# Substitutions in a minibinder against an N-acetyltransferase

Target N-acetyltransferase: MDTRTARLSLHPVDELEARRIRDRAPDTDDTWADDYPFDGDLAAIGGFLRATEQNGDQRPFGYYQIRRQSDGLAVGGIGFKGRPDGDVVEVGYGLAPSARGQGYATEALMTVMQIAAAHGVTTIRADTDLDNVASQRTLEKAGFAQVGADSELYYFEARIAR

Starting minibinder: MRRSLVDYLARRFGRLPRAARRLFRFLARFPSFRRLRVSEEEARRMLRRLEEFAREHEEEIRQGSYGSFQEVMNYLRRPD

Modelled complex:
Amino acid sequence: MDTRTARLSLHPVDELEARRIRDRAPDTDDTWADDYPFDGDLAAIGGFLRATEQNGDQRPFGYYQIRRQSDGLAVGGIGFKGRPDGDVVEVGYGLAPSARGQGYATEALMTVMQIAAAHGVTTIRADTDLDNVASQRTLEKAGFAQVGADSELYYFEARIAR
Amino acid sequence: MRRSLVDYLARRFGRLPRAARRLFRFLARFPSFRRLRVSEEEARRMLRRLEEFAREHEEEIRQGSYGSFQEVMNYLRRPD
């Protein structure tokens, strides 16, 4: 079931849709921006498909296609890197280049945080490269706090009240 | 004798290929991985499988997509 935001619709893909994304093979029901999927979406979809094959339907902790309401186009993806381990999950997201810089990633992150909370999650983690300033700011705007760093990554965490 | 897998891998971190280091960092953020205690034989096998998975999925890992936590754990735990 899709979850709507002010400007987006987050669509939890099934296995058939994920295979079309992997293969860059939209059917007549798919409406994708010209630069969707990009390499980050393909990497996320690969992991989703393997997890689905091994462990069954990952939803609601799978890959959500980010659809822009104004024109109906898929412009990116946001998802979980597995089902909860205890009360912890990790998220990743990305937008096609044409959709960046408009606050869509923040809006999507806040929404999947609500989805995770509805399923008992209290801690959401993310990481980003040290030089990825846009992601760092997006995570901060969505309510994540930086909790650590190493030579390659910043680590972020959001705590969700029950 | 059983040992912390995290400690075993952390001591060998500097010798891991970059993708394997990223994969280890991902796994280490999960409580059940951090609590995992294994024999030395199991640790050696899991190290080999970590490197193997990381090599096989290097491009996805470079993009920050490690697969799911459960998928990677299943791979590491497979018997020889």

The structures were computed, so every binding effect here is a prediction rather than a measurement.

## Contacts from binder helices 5 and 2

My read on E71Q was a gain in predicted affinity. In binder helix 5, Glu71 had rested against target Arg50 and Gln54 and formed a salt bridge with Arg50. Gln71 gave up that bridge, kept both neighbors and added target Ala51. A neutral amide may have settled more easily against this target helix, being less costly to shield from water than a carboxylate. This design became the template.

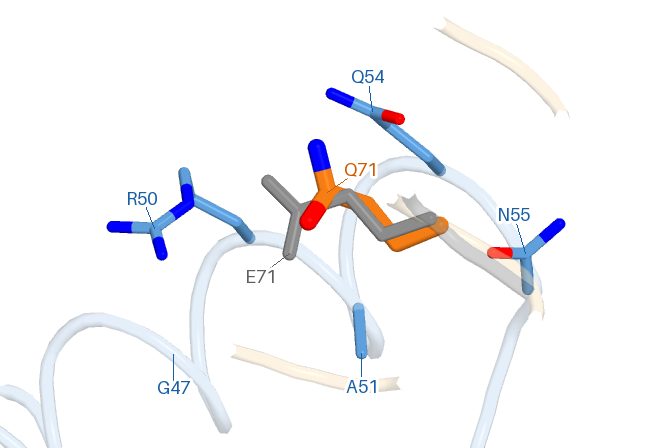
E71Q near target Arg50, Ala51 and Gln54, with the old side chain gray, the new one orange and target residues blue. These views use one predicted model apiece and draw its polar contacts as dashes; the text goes by what most predictions agree on, which may be fewer bonds.

The binder bearing R29Y was predicted to stick far less well than the template. Arg29, in helix 2, had made salt bridges to target Glu90 and Asp127, a backbone hydrogen bond to Arg125 and contact with Tyr155. Tyr29 instead lay against target Val88 and Arg125 and hydrogen-bonded to Glu157. The rigid ring apparently could not stand in for arginine's long, flexible side chain, and Arg29 stayed.

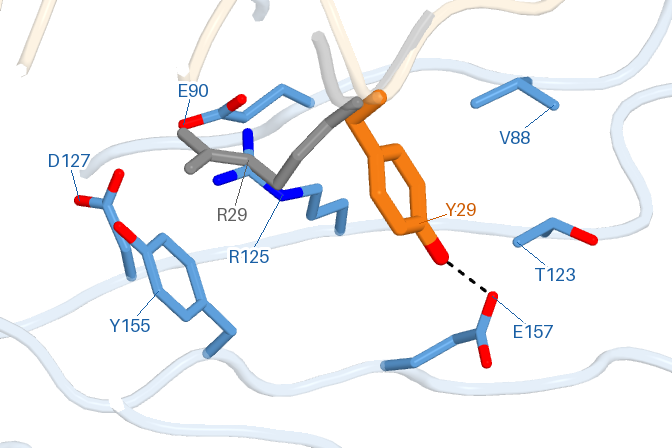
R29Y among target Val88, Glu90, Arg125, Asp127, Tyr155 and Glu157.

In terms of modeled binding, S65L made the binder inferior to the template and was dropped. Ser65, in the loop between helices 4 and 5, had sat against target Ala43, whereas Leu65 only grazed Lys81. Some packing appeared elsewhere, but binder Arg21 and Arg22 lost salt bridges to target Glu152 and Asp129, respectively. I suspect the bulkier residue shifted how the whole binder sat.

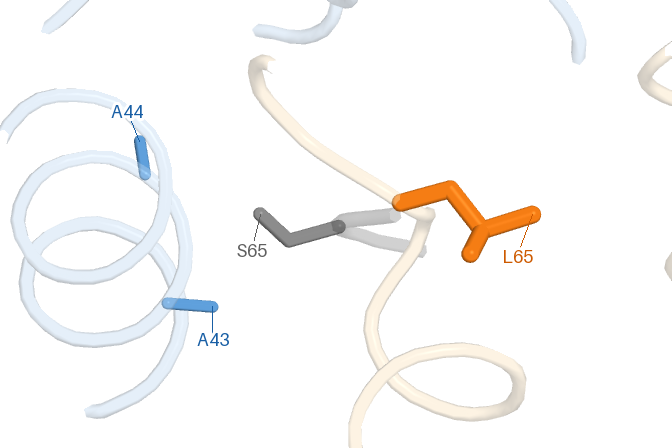
S65L beside target Ala43 and Ala44.

## Along binder helices 4 and 5

With E60D, the binder's predicted hold on the target was essentially unchanged. Glu60, in helix 4, had touched target Ala43 and paired with Arg50. The shorter Asp60 kept the Ala43 contact without the salt bridge, suggesting that this bridge contributed little. The template retained Glu60.

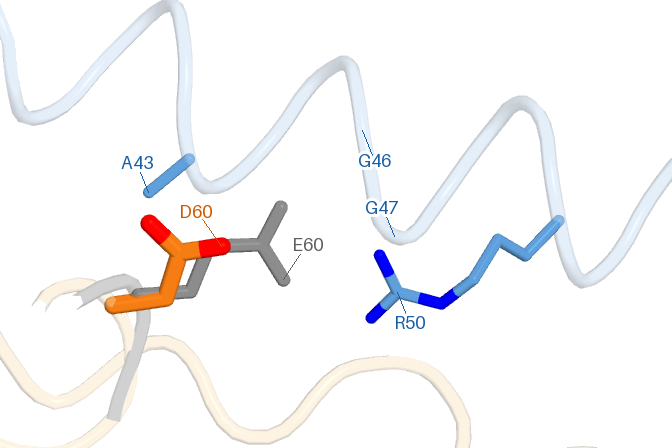
E60D next to target Ala43 and Arg50.

Modeling suggested that F69E cost the binder a great deal of affinity. Phe69, in helix 5, had leaned on target Asp85 and shared a backbone-to-backbone hydrogen bond with Lys81. The variant could not be placed reliably, so its contacts were unknown. Removing an aromatic surface and putting a negative charge near Asp85 were both plausible causes. Phe69 was kept.

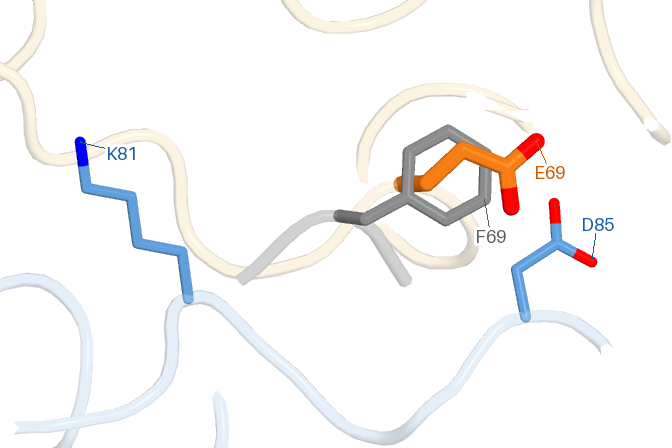
F69E with target Lys81 and Asp85.

The H57E variant was computed to be a much weaker binder than the template and was set aside. His57, in helix 4, had lain against target Arg50. Glutamate might seem a natural partner for arginine, yet no dependable bound arrangement emerged. Perhaps the flat histidine ring offered a packing surface that an opposite charge could not replace.

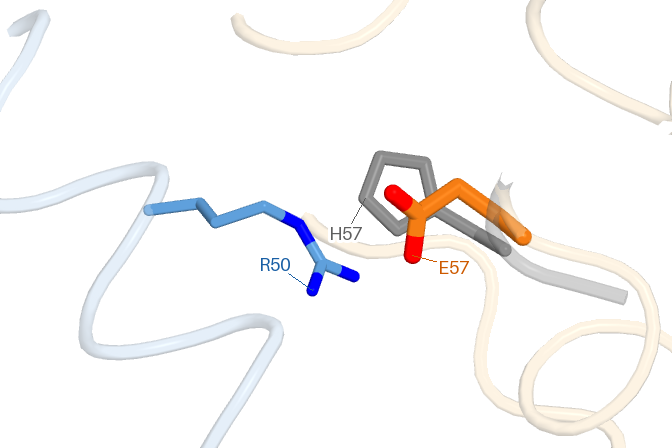
H57E alongside target Arg50.

For Y66R, my read was a large loss of predicted affinity. Tyr66, in the binder loop, had hydrogen-bonded to target Asp127. Arginine could in principle pair with that aspartate, but the modeled complex was too uncertain to show any such contact. The site may have depended on the ring holding a hydroxyl in place, and the template kept Tyr66.

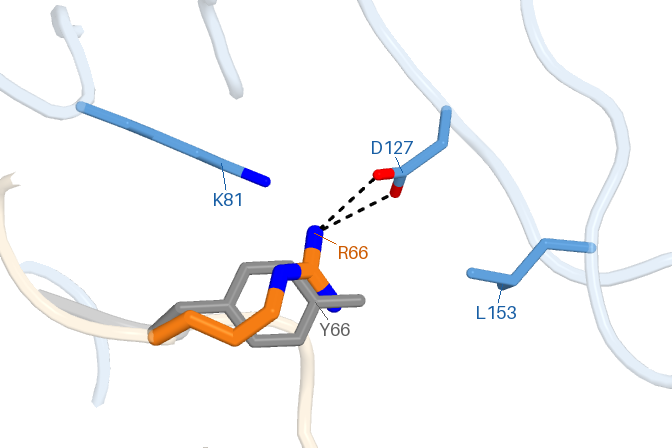
Y66R near target Lys81, Asp127 and Leu153.

With Q70E, the binder was expected to stick less well than the template. Gln70, in helix 5, had rested on target Arg83 and hydrogen-bonded to its backbone. Glu70 formed a salt bridge with Arg83 instead, while touching and hydrogen-bonding to target Asn55. These contacts seemingly did not repay the lost packing and backbone bond, so Gln70 remained.

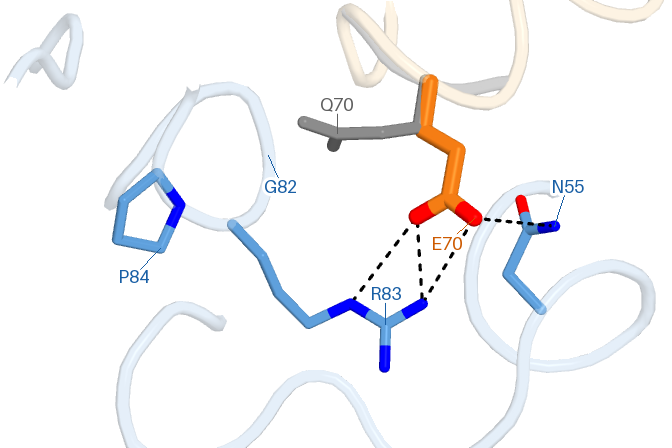
Q70E with target Asn55 and Arg83.

## Around target Lys81, Glu90 and the Arg50 helix

As for predicted binding, F26W left the binder far inferior to the template. Phe26, in helix 2, had fitted against target Lys81 and Glu90. With tryptophan there was no trustworthy placement on the target. My guess is that the larger ring system did not fit the available space. The substitution was discarded.

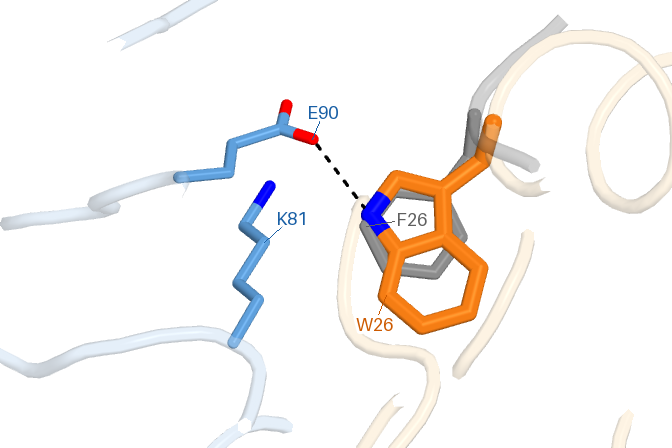
F26W beside target Lys81 and Glu90.

With E60R, the modeled hold on the target loosened sharply. Binder Glu60 had contacted target Ala43 and Arg50, while the arginine variant found no well-defined binding position. Since aspartate had shed the salt bridge harmlessly, the likelier trouble was added bulk or a positive charge facing Arg50. Glu60 again stayed.

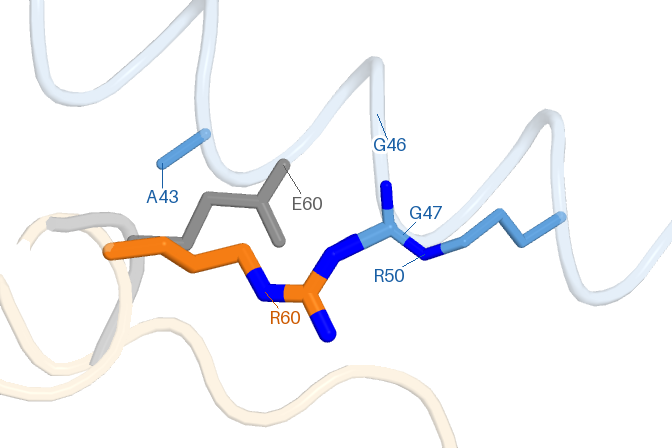
E60R near target Ala43, Gly47 and Arg50.

Modeling indicated that the binder roughly retained its affinity after S68D. Ser68, in the loop, had only brushed target residues including Ala51, Asn55 and Lys81. Asp68 settled against Ala51, and binder Asn74 picked up target Gln54, while binder Arg29 lost its packing against target Arg125. These shifts may have been minor or canceled out, and the substitution was not carried forward.

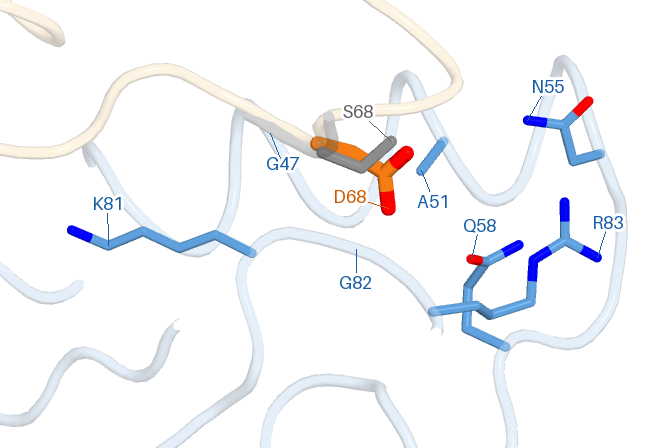
S68D among target Ala51, Asn55, Gln58 and Lys81.

The R29S variant came out as a far weaker predicted binder than the template and was rejected. It gave no reliable complex to inspect, but serine was presumably too short to reach across target Glu90, Arg125, Asp127 and Tyr155 as binder Arg29 had. Together with the tyrosine result, this pointed to a need for both length and flexibility.

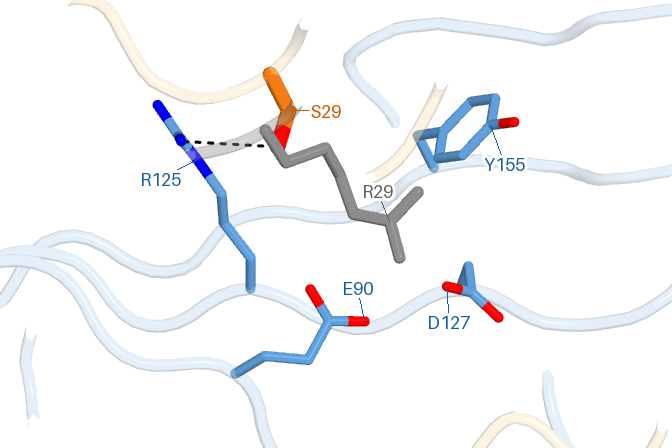
R29S with target Glu90, Arg125, Asp127 and Tyr155.

## The target's Asp150–Glu152 patch and the binder loop

I read R25D as a steep drop in predicted affinity. In the template, Arg25 of helix 2 lay against target Asp150 and formed a salt bridge with it. The variant's placement was uncertain, but an aspartate here would probably have been repelled by target Asp150 and Glu152. The template stood.

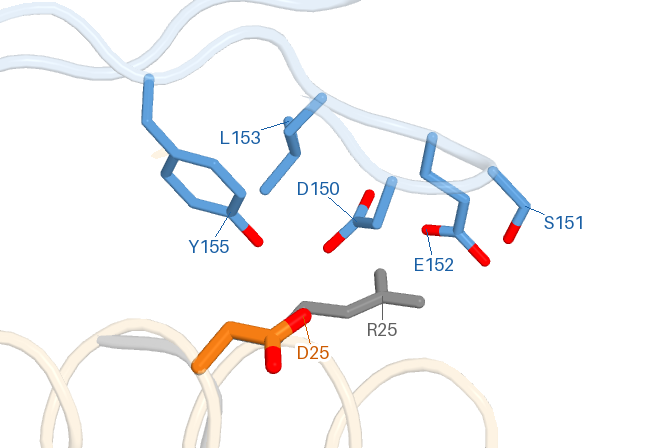
R25D laid onto the earlier design's pose, near target Asp150, Glu152 and Tyr155.

The binder bearing R25G was predicted to stick better than the template. Gly25 lost arginine's bridge to target Asp150 and only skimmed Tyr155. Elsewhere, binder Phe13 came to rest on target Asp150, binder Arg21 on target Glu152 and binder Phe30 on target Val88. Binder Arg29 lost its salt bridges to target Glu90 and Asp127, and binder Gln71 lost contact with target Ala51.

Removing the long side chain may have let the binder reseat itself more favorably. The result also suggested that R25D had suffered from the added aspartate, and that Arg29 offered more than salt bridges. This design, carrying E71Q and R25G, became the template.

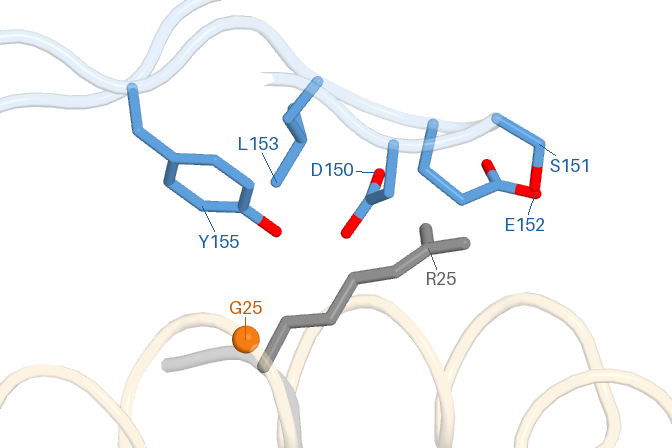
R25G near target Asp150, Glu152 and Tyr155.

In computed binding, G67T put the binder below the new template. Gly67, in the loop, had made only glancing contact with target Gly47, Arg50 and Lys81, and Thr67 did the same. Nearby, binder Ser65 gained contact with target Ala44 but lost a hydrogen bond to the backbone of Ala43. Branched threonine may have disturbed a loop shape that glycine allowed, and Gly67 was retained.

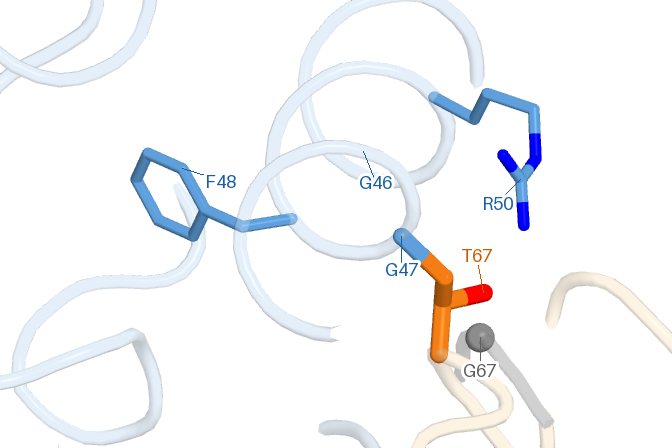
G67T beside target Gly46, Gly47, Phe48 and Arg50.

With R21V, the binder's predicted grip loosened greatly. Arg21, in helix 2, had pressed against target Glu152 and formed a salt bridge with it, whereas Val21 made no consistent target contact. Binder Phe13 also came away from target Asp150, and binder Phe30 from target Val88 and Val89. Arg21 therefore seemed to help seat this whole face, and it stayed.

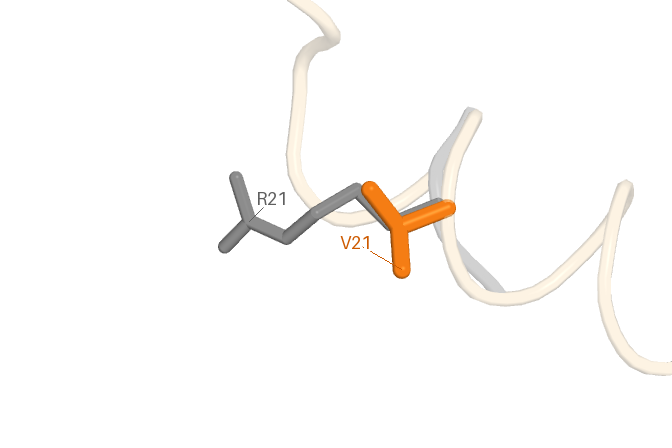
R21V with the old binder laid onto the new pose and no target residue close enough to draw.

## The interface as a whole

The best design combined E71Q and R25G, and was predicted to bind far better than the starting minibinder.

Its sequence: MRRSLVDYLARRFGRLPRAARRLFGFLARFPSFRRLRVSEEEARRMLRRLEEFAREHEEEIRQGSYGSFQQVMNYLRRPD

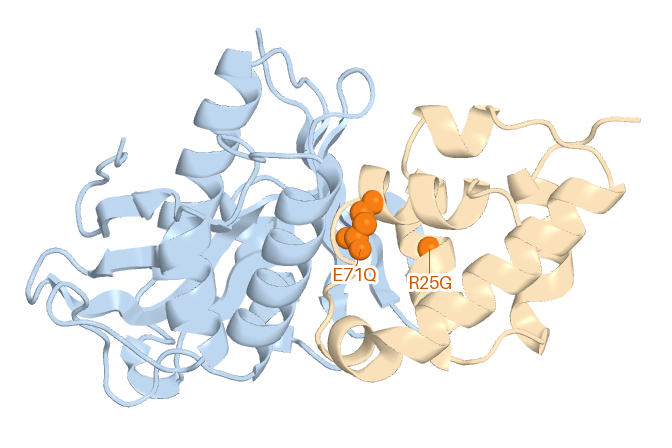
The final complex, with the target pale blue, the binder pale orange and the E71Q and R25G substitutions as orange spheres.

The predictions favored arginines at binder positions 18, 21 and 22 facing target Glu152, with Arg22 also reaching Asp129, although only Arg21 was tested. They favored Arg29 lying along target Arg125 and Tyr155. Position 25 did best as glycine despite its acidic surroundings, so matching every target charge was not required.

Binder aromatics supplied much of the remaining interface: Phe26 against target Lys81 and Glu90, Tyr66 bonded to target Asp127, and Phe69 against target Asp85. Binder Phe13 and the stretch from Phe30 to Ser32 added contacts but were never varied. Facing target Arg50, the models preferred His57, neutral Gln71 and either acidic residue at 60. They also favored Gln70 for the backbone of target Arg83, and small residues at binder loop positions 65 and 67, while position 68 tolerated aspartate.

The predictions argued against placing like charges together, as in R25D, E60R and F69E, enlarging binder positions 26, 65 or 67, and shortening Arg21 or Arg29. Nor did they favor trading an existing packing contact or hydrogen bond for a possible salt bridge at binder positions 57, 66 or 70.